# Sequence changes in a minibinder against ribosomal protein eL31

The target is the eukaryotic large ribosomal subunit protein eL31.

Target sequence: MTKTKGEKINKSAINEVVTRECTIHLAKRVHNIGFKKRAPRAIKEIRKFAEREMGTTDVRIDTRLNKHIWSKGIRSTPFRIRVRLARRRNDDEDSPNKLYTYVTYVPVSTFKNLQTENVESSDD

Starting binder sequence: HLSKAERKRLIDANLREIRAARAALKISPDDWRNISLQVRFLELVANDDFKDDGGPDEGVTDDDVNDMVAITIELINQHLEEIAQ

Structure prediction before any mutation:
């Protein structure tokens, strides 16, 4: 048994509210998908990415992110997108999931040298 | 999961409610433009209009349909909040 390096925290770390910014390469994820399904599939692929990255099955897509993905119509998606993945506690007591991931759009001028990074949660 | 006919009936029912909301709330064409993209996807699914789409014919799941209906309703609700100001 060993303590995790740099963590002074206890076993409740698995419930931690955390926020990450990531770049998703949408073109790779939709390149073989029929044109009439590309924007919807891009949304589905973002969901899958968030679920894998943040470990929650409850993934919620911000409407501004949705508008951006669909901004060029159903047949065309942005090549890459920068997103903020915020894992939050679910305040809805009747939900079966304790945590959910909220995915927001991060407008950037360039994707050059952008890495996945944890950011301070502002929830604002 | 739903049969194709059941799915079409579900989508058609939701589209009727969404279009009634457009008419009742007098959502302008400019404001409707973003919402209409999701509506058009739902119409494609309801009519099974994916032939000659240039890619693998992967099926649309019931979850895909439910997600798009939910997003469409959220866009309308967000729009109502903007108009109410």
């Amino acid at each position: 048994m060993t303590k995790t390096k740099g963590e002074k925290i206890n076993k409740s770390a698995i419930n931690e509210v955390v926020t990450r910014e990531c770049t998703i390469h949408l073109a790779k994820r939709v390149h073989n998908i029929g044109f009439k399904k590309r924007a919807p599939r891009a949304i589905k692929e973002i969901r899958k990415f968030a679920e894998r990255e943040m470990g929650t099955t409850d993934v919620r897509i911000d409407t501004r992110l949705n508008k951006h993905i669909w901004s060029k119509g159903i047949r065309s998606t942005p090549f890459r997108i920068r997103v903020r993945l915020a894992r939050r506690r679910n305040d809805d007591e009747d939900s079966p999931n304790k945590l959910y991931t909220y995915v927001t759009y991060v407008p950037v001028s360039t994707f050059k040298n952008l890495q996945t990074e944890n950011v301070e949660s502002s929830d604002d | 999961h739903l049969s194709k006919a059941e799915r079409k009936r579900l989508i058609d029912a939701n589209l009727r409610e969404i279009r009634a909301a457009r008419a009742a709330l007098k959502i302008s064409p400019d404001d409707w433009r973003n919402i209409s993209l999701q509506v058009r996807f739902l119409e494609l699914v309801a009519n099974d209009d994916f032939k000659d789409d240039g890619g693998p014919d992967e099926g649309v799941t019931d979850d895909d349909v439910n997600d798009m209906v939910a997003i469409t309703i959220e866009l309308i609700n967000q729009h109502l909040e903007e108009i109410a100001q």

All structures and all effects of sequence changes described here come from computational prediction, not from measurement.

## 1. Position 34

Changing N to S at position 34, in the binder's second helix, makes predicted binding much stronger. Both side chains only graze target K67, but binder D31 gains a salt bridge to that lysine, binder L37 reaches target G73, and the binder's F50 backbone hydrogen-bonds to target K37. The smaller serine may let its neighbors settle closer. This candidate becomes the running best.

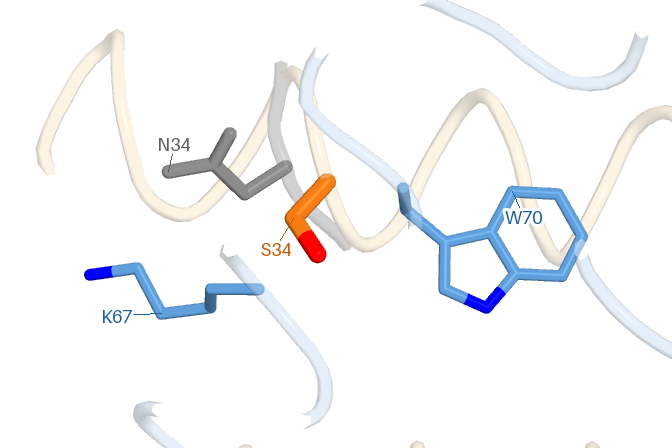
N to S at position 34 beside target K67 and W70, with the old side chain gray, the new one orange and target residues blue. Only one of the repeated predictions is pictured each time, with dashes for its possible hydrogen bonds; the description keeps to bonds found in a majority of the models.

## 2. Positions 30, 38, 78 and 82

This candidate combines D to Y at position 30, Q to V at 38, Q to H at 78 and E to S at 82. The calculation strongly disfavors it and yields no reliable placement. The original residues supply a salt bridge to target K67 and hydrogen bonds to target N66, T63 and the I61 backbone. Losing these polar links may be responsible, though no single change can be blamed.

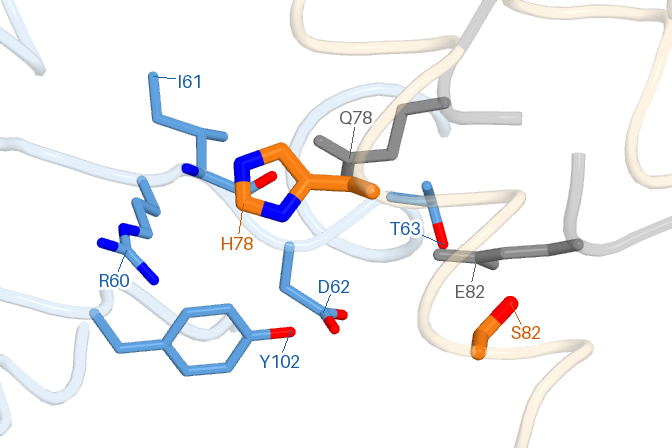
Q to H at position 78 and E to S at 82, near target I61, D62 and T63.

## 3. Position 34

With S to L at position 34, the modelled interaction gets much weaker. Leucine rests against target K67 and W70, yet binder V60 loses target I33 and binder H79 loses target K67. Since serine outperforms both asparagine and leucine, bulk here probably disturbs the fit elsewhere.

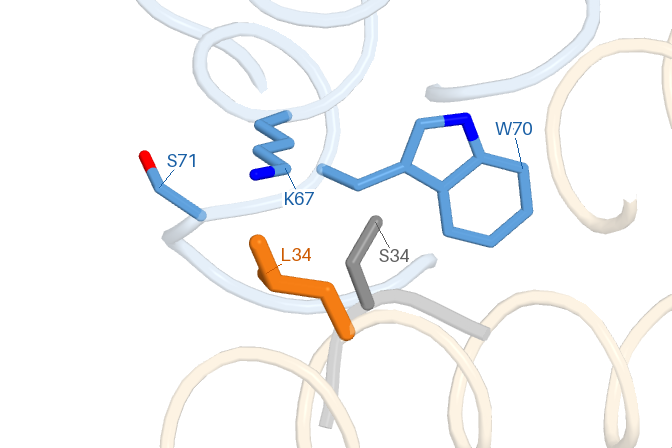
S to L at position 34, with target K67, W70 and S71.

## 4. Position 37

A change of L to E at position 37 is predicted to diminish binding sharply. The leucine, on helix 2, lies against target W70 and G73, whereas the glutamate variant cannot be placed with confidence. A likely cause is the cost of burying a charge beside the tryptophan ring.

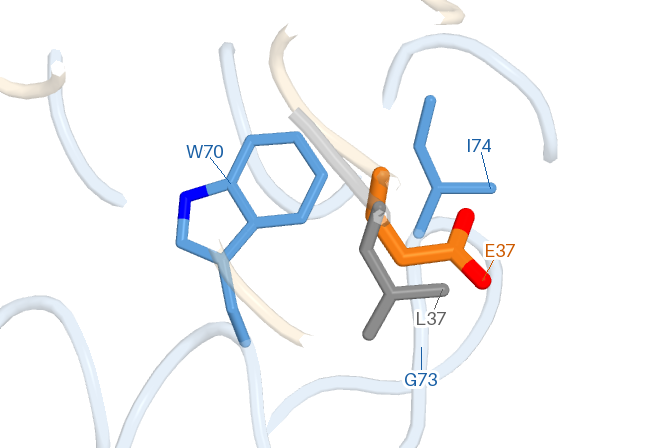
L to E at position 37, with target W70, G73 and I74.

## 5. Position 67

In helix 3, D to Y at position 67 is computed to be highly unfavorable. Aspartate pairs with target K44, while tyrosine instead leans on target I43 and R47. The binder shifts and, despite some new contacts, its F41 leaves target W70 and its V60 leaves target I33. The large ring seems to force a poorer arrangement.

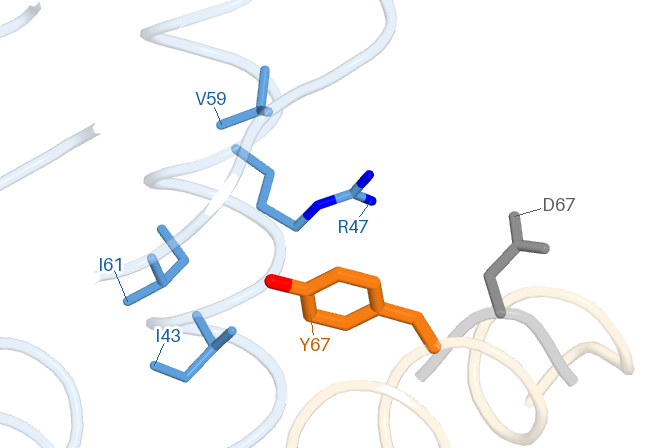
D to Y at position 67 near target I43 and R47, with the old binder superimposed on the new pose.

## 6. Positions 33, 41, 59 and 79

The changes are R to Y at position 33, F to K at 41, G to W at 59 and H to D at 79. Predicted binding is far weaker, and no dependable complex emerges. Binder F41 normally sits among target P40, W70 and I74, a nonpolar patch that should suit lysine poorly. That explanation is tentative, since H79, which touches target T63 and K67, and the more peripheral R33 and G59 are also replaced.

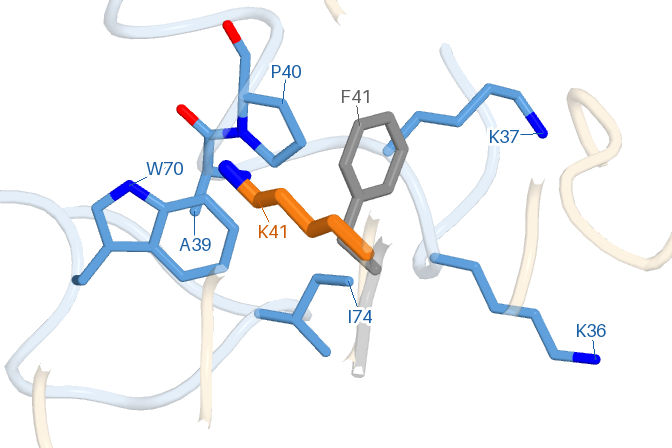
F to K at position 41 near target P40, W70 and I74, with the variant superimposed on the earlier pose.

## 7. Positions 12, 16, 44 and 79

Together, D to E at position 12, R to V at 16, L to I at 44 and H to Q at 79 are predicted to boost binding. Positions 12 and 16, on helix 1, make no lasting contact with the target. Position 44 still meets target K36, and 79 still meets target T63 and K67. Target K37 gains a salt bridge to binder D53 but loses its hydrogen bond to the binder's F50 backbone. These small differences do not clearly explain the gain. All four changes enter the running best.

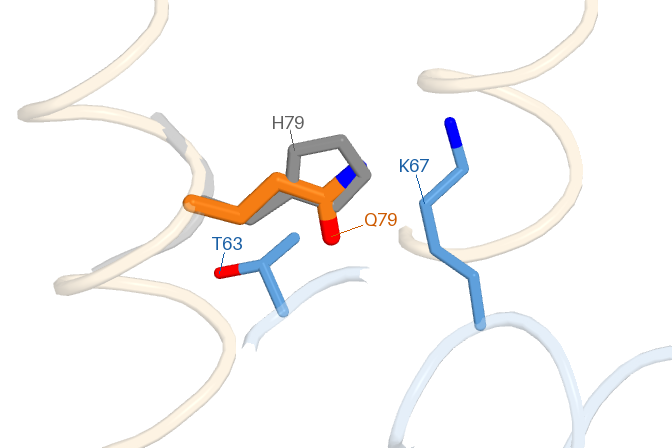
H to Q at position 79, with target T63 and K67.

## 8. Position 67

Changing D to A at position 67 leaves predicted binding about the same. Alanine still touches target K44 without the salt bridge, and a backbone hydrogen bond appears between binder P56 and target I33. The charge thus looks dispensable, which points to bulk as the problem with tyrosine. The running best keeps D67.

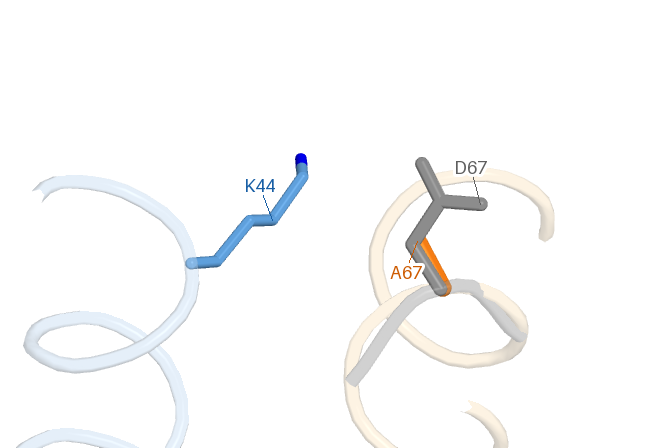
D to A at position 67, with target K44.

## 9. Positions 55, 57, 68 and 71

This candidate carries G to S at position 55, D to K at 57, M to W at 68 and I to M at 71. The modelled interaction holds roughly steady. On helix 3, W68 extends to target K44, and M71 to target P40 and I43, but binder D64 loses its salt bridges. In the binder's loop, K57 disengages while E58 takes over the bonds to target G34 and K37. Gains and losses may cancel, and none of the changes is kept.

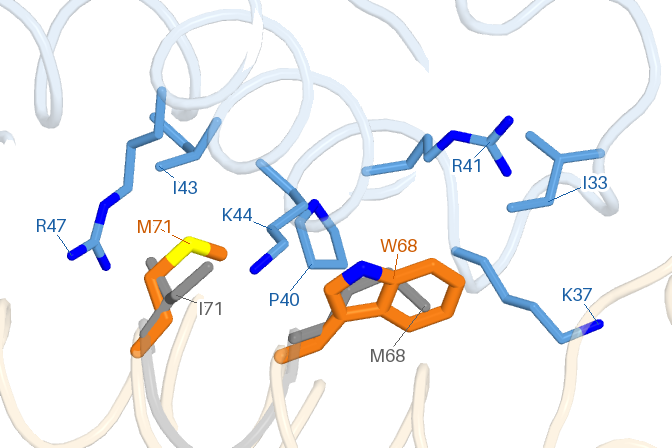
M to W at position 68 and I to M at 71, with target residues including P40, I43 and K44.

## 10. Positions 40, 56, 65 and 72

Combining R to N at position 40, P to N at 56, V to W at 65 and T to W at 72 makes predicted binding much weaker. The tryptophans fill sites of previously light contact, W65 against target K37 and W72 against target P40, I43, N66 and W70. Meanwhile, binder position 40 loses target I74, D30 loses its salt bridge to target K67, and R33 loses its hydrogen bond to target S71. The added bulk may pry helix 2 away, although the changes are not separated.

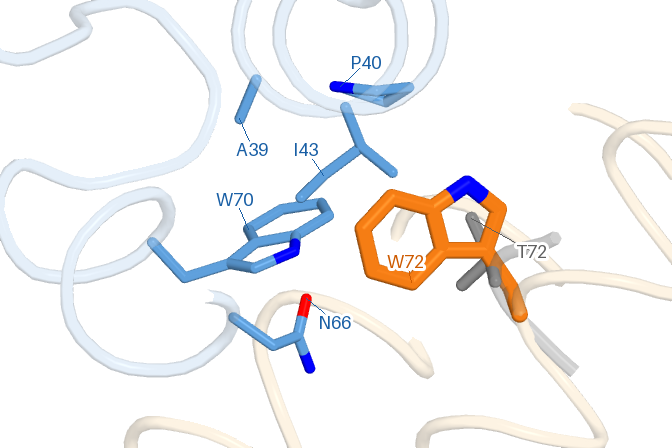
T to W at position 72, with target P40, I43, N66 and W70.

## 11. Position 37

The change of L to S at position 37 is computed to be roughly neutral and is not retained. Serine keeps contact with target W70 but not G73, and binder R33 loses its bond to target S71. Leucine is apparently not essential, so glutamate's penalty more likely reflects its charge than the missing leucine.

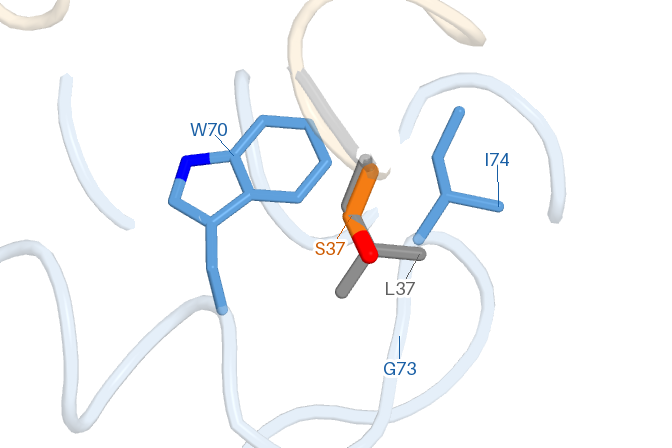
L to S at position 37, with target W70, G73 and I74.

## 12. Positions 41, 44, 56 and 67

The set of F to Y at position 41, I to R at 44, P to D at 56 and D to E at 67 is heavily disfavored by the calculation. Binder Y41 keeps target P40 but exchanges W70 for K37 and I74, and binder R44 brings a positive charge against target K36. Binder D56 and E67 only brush the target. Displacement of the ring and charge repulsion are both plausible causes, but neither is isolated.

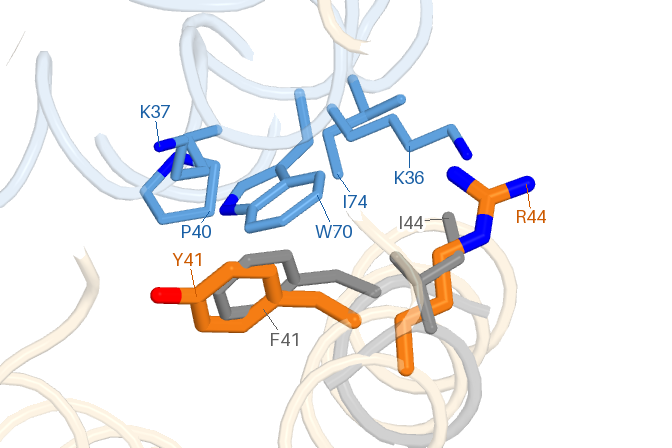
F to Y at position 41 and I to R at 44, with target K36, K37, P40, W70 and I74.

## 13. Positions 30, 33, 50 and 56

Here the changes are D to S at position 30, R to K at 33, F to D at 50 and P to G at 56. Predicted binding hardly moves, and the running best stands. Binder S30 holds target K67 by a hydrogen bond instead of a salt bridge, while K33 loses the bond to target S71. Binder D50 pairs with target K37 in place of binder D53, and G56 forms a backbone bond with target G34. The polar partners appear able to substitute for one another.

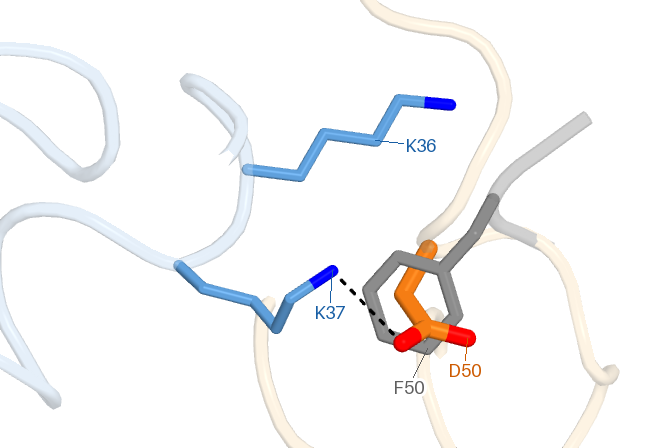
F to D at position 50, with target K36 and K37.

## 14. Position 58

Shortening E to D at position 58 has little effect on the modelled interaction. Glutamate bonds through its backbone to target N32, whereas aspartate touches target I33 and bonds to target G34 and K37. Binder D57 gives up those same bonds, so the loop seems merely to reassign them. E58 stays.

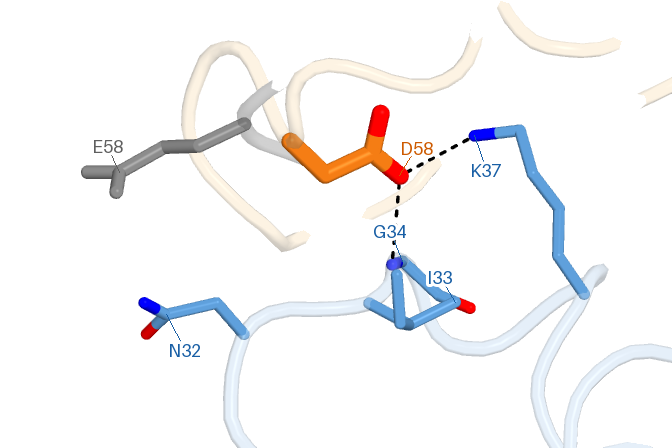
E to D at position 58, with target N32, I33, G34 and K37.

## 15. Position 68

The calculation is about indifferent to M to T at position 68, which is not adopted. Methionine spans target I33, K37, P40 and R41. Threonine keeps only P40 and adds a hydrogen bond to target K44, as does the backbone of binder D64. These bonds may offset the reduced packing and a lost salt bridge between binder E74 and target R47.

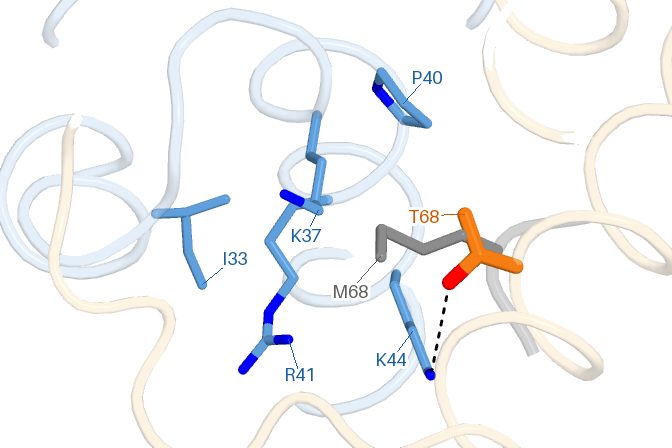
M to T at position 68, with target I33, K37, P40, R41 and K44.

## 16. Position 58

With E to A at position 58, predicted binding is essentially unchanged. The backbone bond to target N32 fades to a glancing contact, suggesting that neither this bond nor the acidic side chain contributes much. The running best is retained.

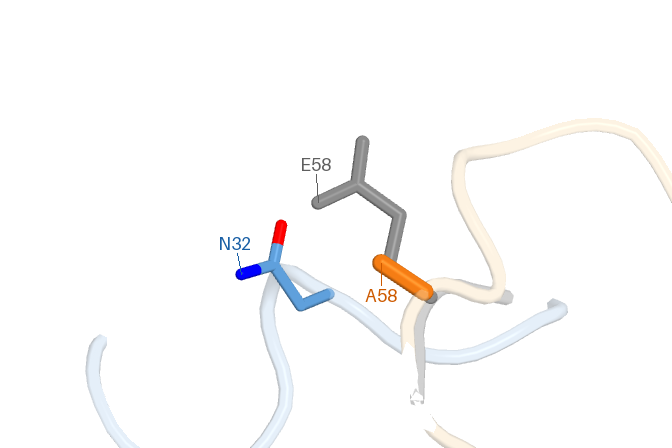
E to A at position 58, with target N32.

## 17. Position 68

Changing M to Y at position 68 is predicted neither to boost nor to diminish binding appreciably. Tyrosine keeps methionine's partners, reaches target K44 and hydrogen-bonds to target R41, which loses its salt bridge to binder D64. The exchange appears even, and M68 remains.

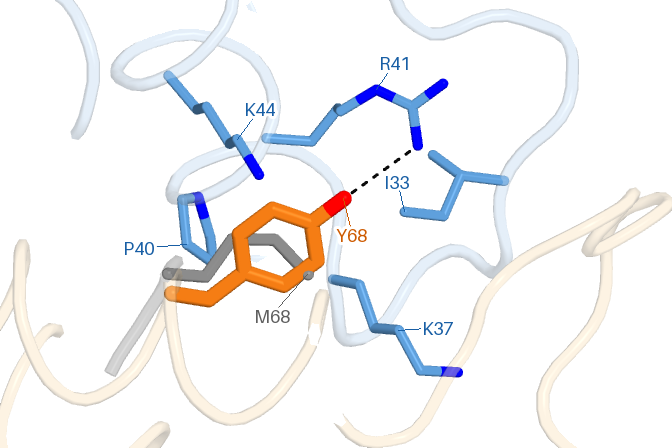
M to Y at position 68, with target I33, K37, P40, R41 and K44.

## 18. Positions 5, 56, 58 and 67

This candidate joins A to E at position 5, P to G at 56, E to A at 58 and D to E at 67. The modelled interaction is about as strong as before, and the changes are not kept. Position 5 has no stable target contact, and 56 and 58 loosen from target N32. Binder E67 preserves the salt bridge to target K44, making it an unlikely sole cause of the loss in candidate 12.

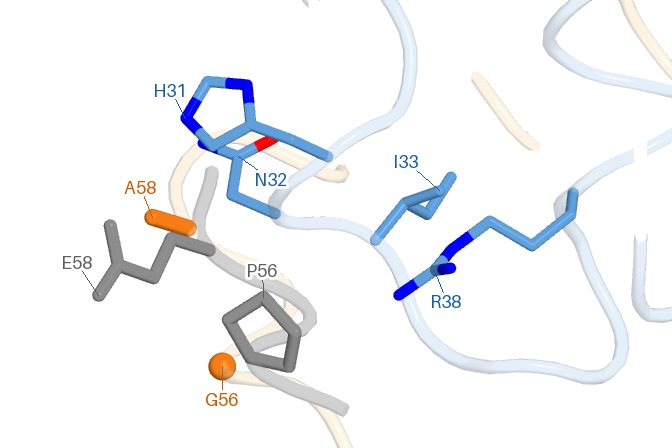
P to G at position 56 and E to A at 58, with target H31, N32, I33 and R38.

## Final design and what the predictions favor

The overall best is candidate 7, with far stronger predicted binding than the start. It differs from the start by carrying E12, V16, S34, I44 and Q79.

Final binder sequence: HLSKAERKRLIEANLVEIRAARAALKISPDDWRSISLQVRFLEIVANDDFKDDGGPDEGVTDDDVNDMVAITIELINQQLEEIAQ

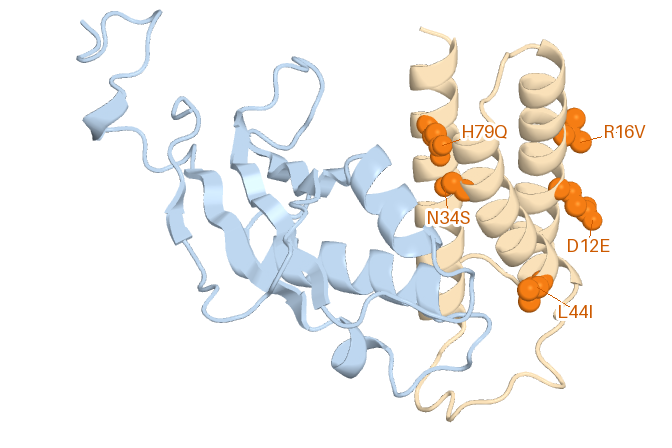
The final complex, with the target pale blue, the binder pale orange and side chains that differ from the start as orange spheres.

The predictions favor a binder that covers the target's nonpolar patch at P40 and W70 and meets the surrounding lysines and arginines with acidic or polar groups. On helix 2, this means a small residue at 34, the clearest single gain, and an uncharged one at 37. Phenylalanine at 41 and an aliphatic residue at 44 also appear preferred, though that evidence comes from combined changes.

Around this center, binder D30 and D31 pair with target K67; binder D49, D53 and D57 with target K36 or K37; and binder D64, D67 and E74 with target R41, K44 or R47. Several of these salt bridges can be removed or reassigned at little predicted cost. Binder Q38, Q78 and E82 add hydrogen bonds around target N66 and T63 and seem worth keeping polar. Position 58 is permissive, and 68 accepts side chains from threonine to tyrosine.

The calculations disfavor leucine at 34, a negative charge at 37 and a large ring at 67. Combinations containing lysine or tyrosine at 41, arginine at 44, or tryptophans at 65 and 72 also fare poorly. Enlarging a side chain to add contacts brings no predicted gain in these candidates, and it often costs contacts elsewhere.